Biochemist: The target is a serine/threonine protein kinase from Mycolicibacterium insubricum, possibly one domain of it: MLPPGIDGNGCAPDTAGSTQPSIVCKGSGTAGDPSRLTLTGAGDKAGLDAAFNQVVNRTKVVLCPGNIQSPGPWRRSAAPQVSAGTLMCGWQDKTPVVAWTDESRLLVVVAEGAPGVDALTALYRWWTTHS

The starting binder is a nanobody: DVQLVESGGGLVQAGGSLGLSCAASGTLSSDYSMGWYRQAPGKQREMVATSTSSGSTNYADSAKGRFTISRDNAKNTVYLQMNSLKPEDTAVYYCNYAAGLSPEDASNYWGQGTQVTVSS

Backbone model:
Amino acid sequence: MLPPGIDGNGCAPDTAGSTQPSIVCKGSGTAGDPSRLTLTGAGDKAGLDAAFNQVVNRTKVVLCPGNIQSPGPWRRSAAPQVSAGTLMCGWQDKTPVVAWTDESRLLVVVAEGAPGVDALTALYRWWTTHS
Amino acid sequence: DVQLVESGGGLVQAGGSLGLSCAASGTLSSDYSMGWYRQAPGKQREMVATSTSSGSTNYADSAKGRFTISRDNAKNTVYLQMNSLKPEDTAVYYCNYAAGLSPEDASNYWGQGTQVTVSS
């Protein structure tokens, strides 16, 4: 269920002012892995889109590494004919962010990395192997 | 393969309007997103507006209220109406097509760009 490198013991419900069910997970500490992962559930597609837009609105959105559309569609390798959701790359202040929706599970996932040179690229590479 | 043909760029005075169009051809997915990005000299390419095949749109803050993206799915063409143009809007505008990104399939294409210059 959780992405590799994130175990359930490092996850806790987010009770700080959230109106949507959220879980916050700490990263493994491995270089290139996210330092923090936030999973937010939605009740339907409209709620999913609204939750994702809130993340986008607080993010300085940039193209994903390789000049890839952001926000833009993403697809699973196992089901390449169907969009799996929307992916966005960006920065929240100095923190690199890769965020995406998983429409089949009605989840918004926000991965935050440590600041640094090439930090967004490292976080994006993590995403390509864990989504 | 997908080819994108932009048109409609040019020189316009501040406060003026300009319309861009971009037609997609080739092997198109049934579900794709098209949009407009721009790049000023020495700056990163940034999103202006995108439109999905289902009709969802996204706008950069700098475009909201001034630019309108629209789409003709029968012609696989996306349009950007730009009003109240400012010198800060001067850039090369790129059409973008994206059908979905996975580790094995990066269906993401760019046009060659069209210059928009807004004189003060």

How does it sit?

Structural biologist: All structures and outcomes here are computed, not measured. Numbering each chain sequentially, the binder's CDR3 lies along the target loop from N67 to R75. CDR1 reaches target Q69, P73 and R75, while framework Y37, R45 and W110 cover target L63.

Biochemist: Would it bind better or worse after S to T at position 33?

Structural biologist: Worse, by prediction. This CDR1 serine hydrogen-bonds to target Q69 and rests against P73. Threonine's extra methyl may crowd that spot, but no reliable pose emerges. The starting design remains our template, the best so far.

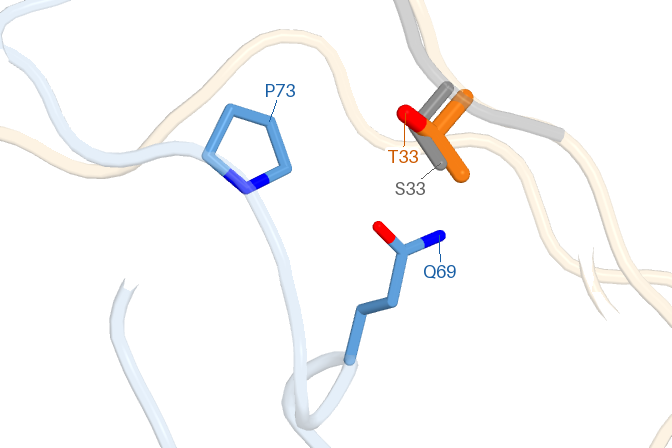
S to T at position 33 near target Q69 and P73, with the old side chain gray, the new orange and target residues blue. The close-ups each come from a single predicted structure, whose polar contacts are dashed; the description keeps to bonds found in a majority of the models.

Biochemist: Is it a worse binder than the template after L to I at position 101?

Structural biologist: No, it is predicted to bind better, and becomes the template. This CDR3 residue keeps its backbone bonds to target P73 and R75 and its packing against I68, Y124 and W127, adding W74. Branching nearer the backbone may suit this hydrophobic patch.

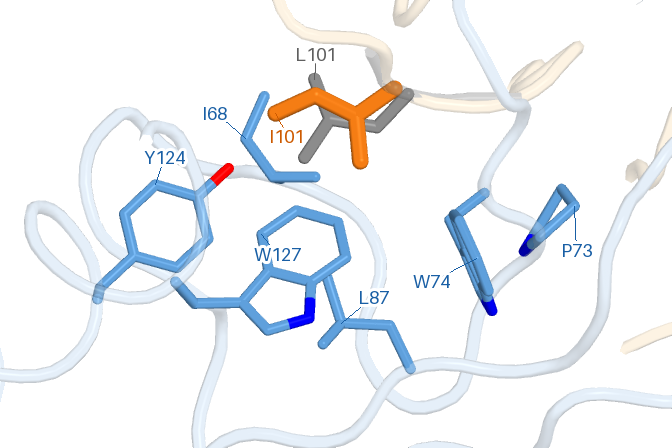
L to I at position 101 among target I68, W74, Y124 and W127.

Biochemist: If I drop S to G at position 33, am I missing a better binder?

Structural biologist: No, predicted binding is similar, so serine stays. Glycine gives up target P73 but bonds to Q69 through its backbone, which may compensate.

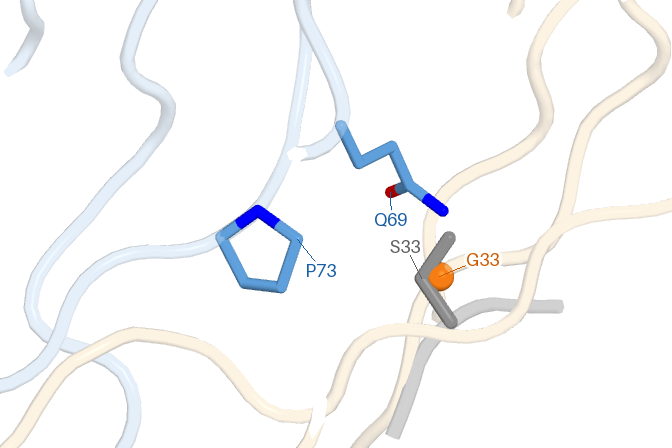
S to G at position 33 beside target Q69 and P73.

Biochemist: Your call on N to I at position 108: keep, cut or indifferent?

Structural biologist: Cut; predicted binding is far worse. The CDR3 asparagine hydrogen-bonds to the target backbone at N67 and Q69. Isoleucine's side chain cannot, a likely cause, though the variant cannot be placed with confidence.

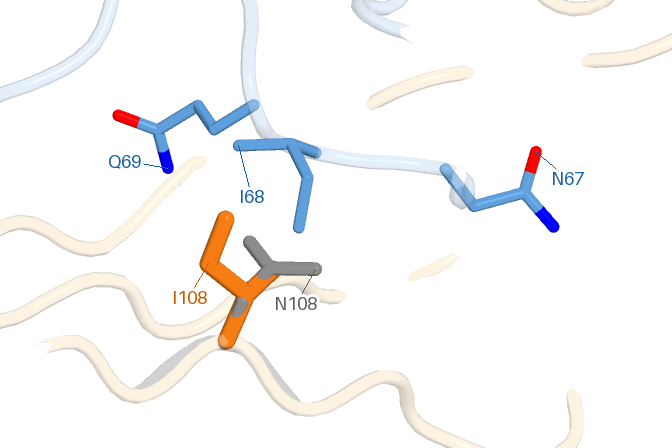
N to I at position 108, overlaid on the earlier pose, with target N67, I68 and Q69.

Biochemist: Judge N to Y at position 58: does binding drop?

Structural biologist: No, it climbs in the prediction, and Y58 joins the template. In CDR2, asparagine only grazes target P71, whereas tyrosine lies against F52, V56 and P71, plausibly burying more nonpolar surface.

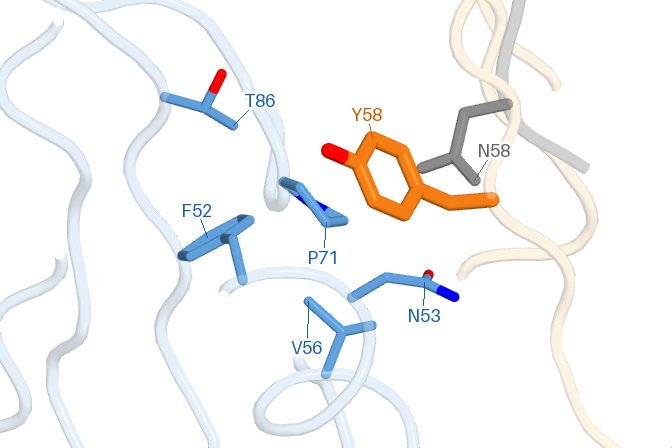
N to Y at position 58 near target F52, V56 and P71.

Biochemist: Is S to T at position 102 an improvement or a regression?

Structural biologist: Neither; it is modelled on par, so the template stands. Threonine makes fuller contact with target R75, apparently without benefit.

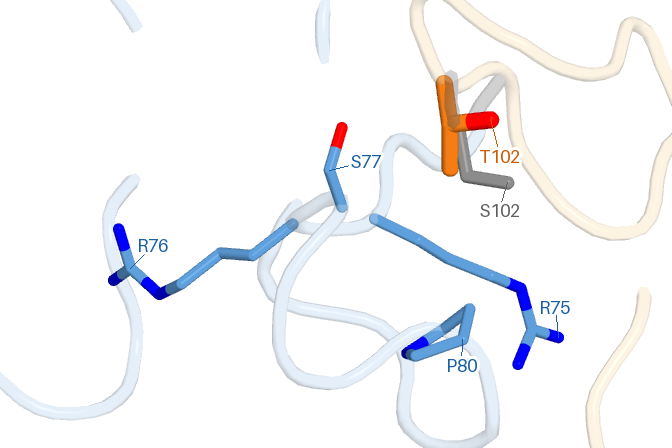
S to T at position 102 near target R75 and S77.

Biochemist: Better or worse after G to F at position 100 with I to A at position 101?

Structural biologist: Worse, the prediction says. Phenylalanine packs against target R75 and P80, where glycine offers little. Alanine reaches target W74 and L87 but loses I68 and the backbone bond to R75. Either mutation could be responsible.

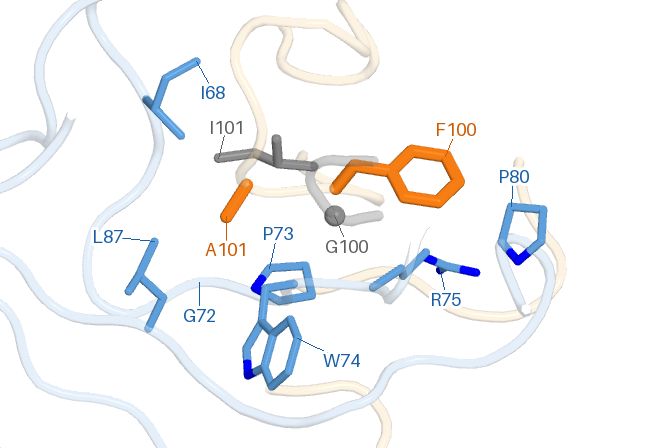
G to F at position 100 and I to A at position 101, with target I68, W74, R75 and P80.

Biochemist: Is it worse than the template after N to M at position 96?

Structural biologist: Yes, it is expected to bind worse. Methionine still touches target Q69 but loses asparagine's hydrogen bond, and binder S33 and N108 lose their bonds to Q69 too. That suggests an interdependent polar network.

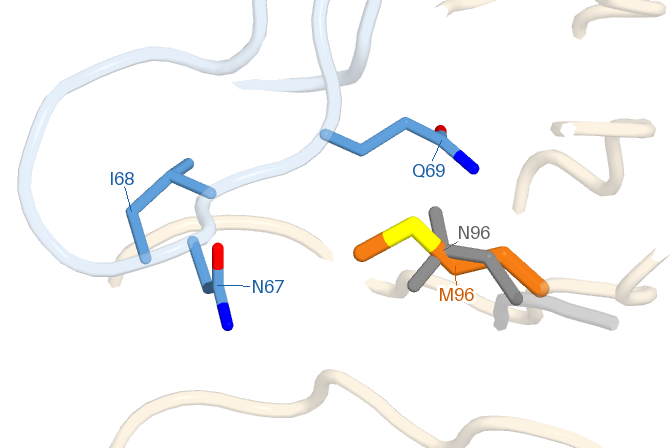
N to M at position 96 beside target N67, I68 and Q69.

Biochemist: Would skipping T to S at position 50 with G to Y at position 100 mean missing a better binder?

Structural biologist: No, predicted binding falls sharply. Binder position 50 makes little contact either way. Tyrosine settles against target R75, while binder S33 loses its bonds to target Q69. Both rounds with an aromatic at 100 fare badly, so glycine's flexibility may matter, but neither isolates it.

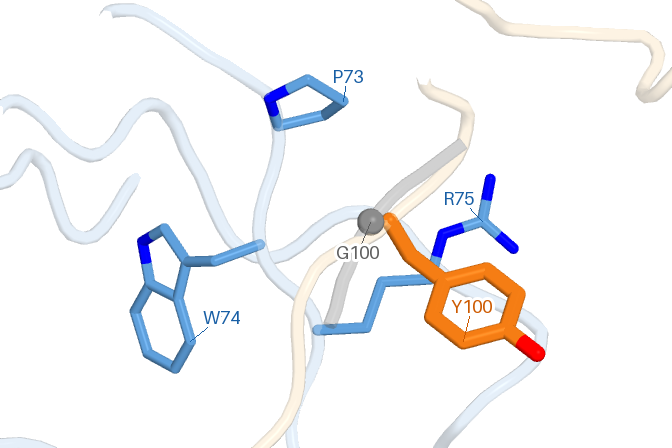
G to Y at position 100 near target P73, W74 and R75.

Biochemist: Keep, cut or indifferent on S to Q at position 54?

Structural biologist: Indifferent; computed binding is flat, and serine stays. It only brushes target K45, and the longer glutamine merely skims K45 and E103.

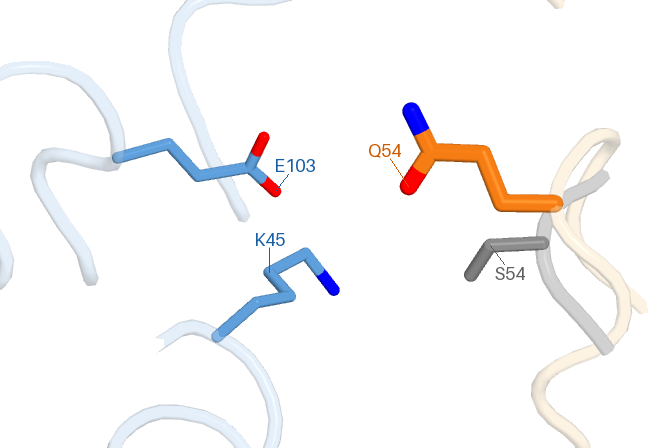
S to Q at position 54 near target K45 and E103.

Biochemist: Does binding drop with S to G at position 33 plus I to V at position 101?

Structural biologist: No, it is predicted to rise, and both enter the template. In the outgoing template, isoleucine's contacts have narrowed to target I68 and R75. Valine keeps those and recovers W74, W127 and the backbone bond to P73. Glycine retains only a backbone bond to target Q69. It was neutral alone, which points toward valine, although that was on an earlier template.

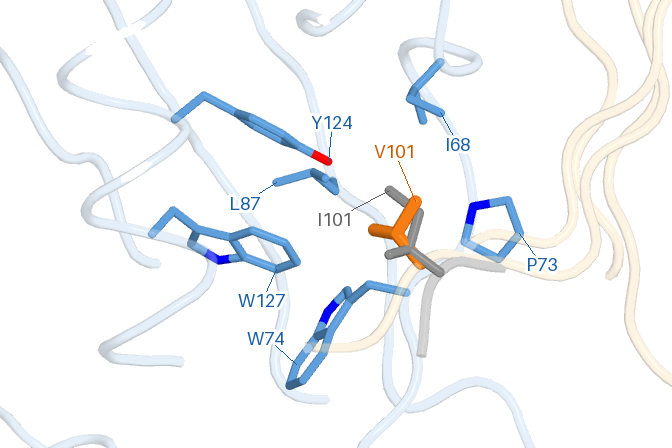
I to V at position 101 among target I68, P73, W74 and W127.

Biochemist: Is N to Y at position 108 an improvement or a regression?

Structural biologist: A predicted regression. Tyrosine bonds to the backbone of target G66 and leans on N67 and I68, but asparagine's bonds to N67 and Q69 disappear, as does binder W110's bond to target N67. Packing seems a poor substitute for them.

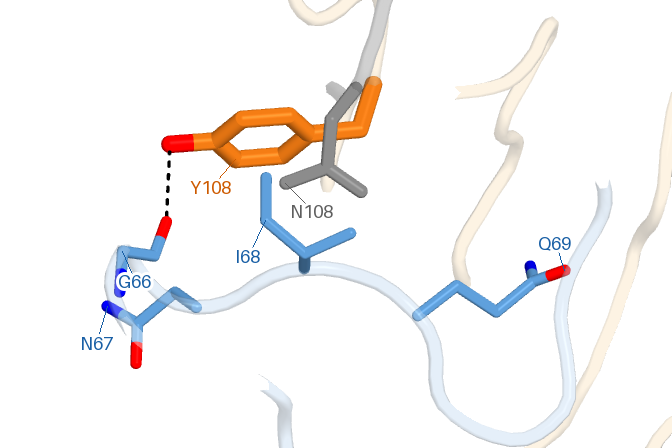
N to Y at position 108 along target G66 to Q69.

Biochemist: Better or worse with D to I at position 31 alongside N to Y at position 108?

Structural biologist: Far worse than the template, as modelled. Binder position 31 loses its backbone bond to target R75 and finds no lasting partner, while tyrosine contacts only target I68. Binder S29 and G33 also lose hydrogen bonds, so a loosened CDR1 may compound the damage at 108.

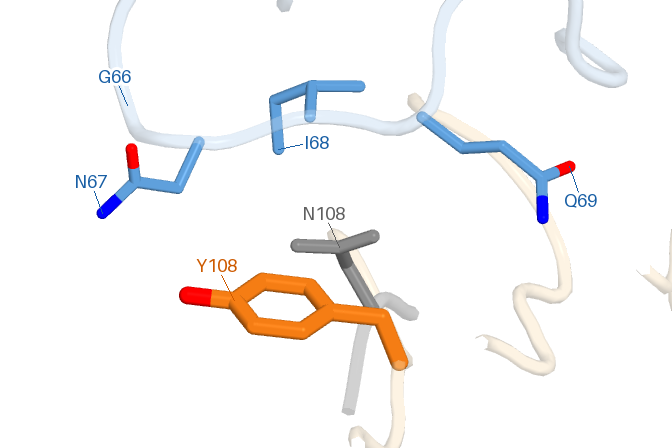
N to Y at position 108 in the double mutant, with target G66 to Q69.

Biochemist: Is it a worse binder after A to L at position 106?

Structural biologist: No, it is expected to bind about the same, so alanine stays. Leucine rests on target I68, which alanine scarcely reaches, but the contacts don't explain why that brings nothing.

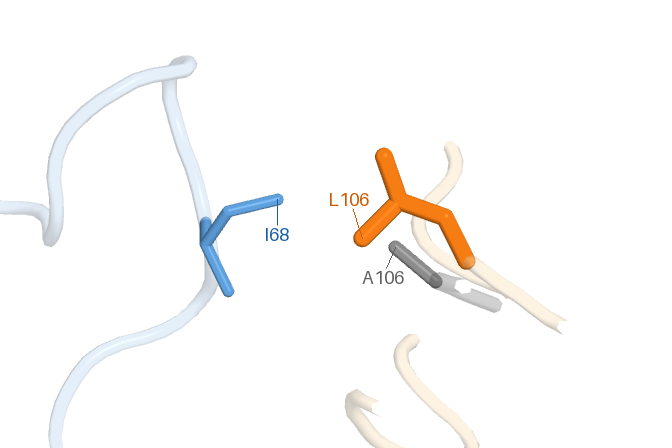
A to L at position 106 beside target I68.

Biochemist: I'm tempted to drop N to Y at position 96 with E to P at position 104. Would I miss a better binder?

Structural biologist: Yes, keep both; predicted binding improves. Tyrosine stays against target Q69 and, unlike methionine, supplies a hydrogen bond, now to the backbone of P71. Proline gives up glutamate's bond to target S77 and has no stable contact, though it may stiffen CDR3. The pose shifts, bringing binder M47 onto target V56 and P71 and taking binder Y37 and R45 off target L63. Neither mutation can be credited alone.

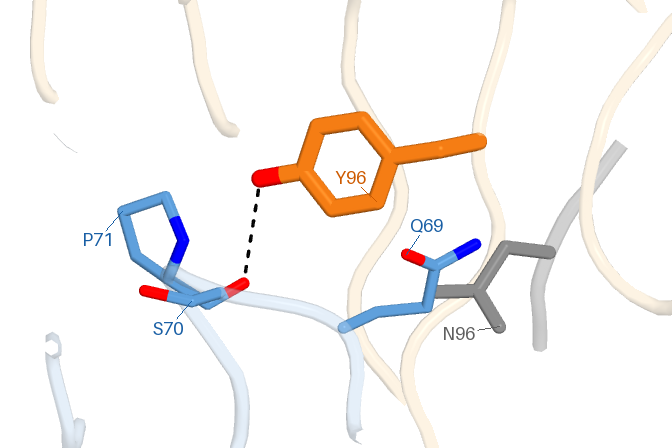
N to Y at position 96 near target Q69, S70 and P71.

Biochemist: Which design is best overall?

Structural biologist: That one, predicted to bind far better than the start. It carries G33, Y58, Y96, V101 and P104: DVQLVESGGGLVQAGGSLGLSCAASGTLSSDYGMGWYRQAPGKQREMVATSTSSGSTYYADSAKGRFTISRDNAKNTVYLQMNSLKPEDTAVYYCYYAAGVSPPDASNYWGQGTQVTVSS

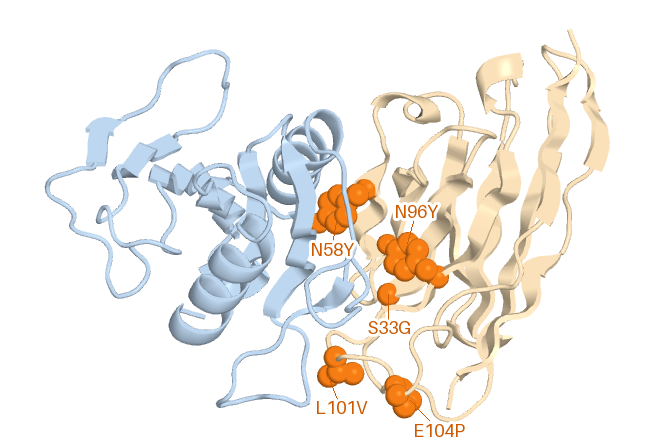
The final complex, with the target pale blue, the binder pale orange and side chains that differ from the start as orange spheres.

Biochemist: So what does this target want from a binder?

Structural biologist: The predictions favor hydrogen bonds along the target's G66 to R75 loop, often to its backbone, flanked by hydrophobic packing. In the binder, that means tyrosine at 58 against the helix around target F52, and a hydrogen-bonding side chain at 96, best as tyrosine paired with P104. Binder S29, D31 and A99 hold target R75, while binder M47 and W110 cover nonpolar surface. Valine or isoleucine at 101 and asparagine at 108 are favored too, although neither position is a main contact once the pose shifts.

They also favor keeping binder position 33 small, and avoiding methionine at 96, isoleucine or tyrosine at 108 and, less certainly, aromatics at 100, alanine at 101 and isoleucine at 31. Extra bulk at 54, 102 or 106 brings no predicted gain.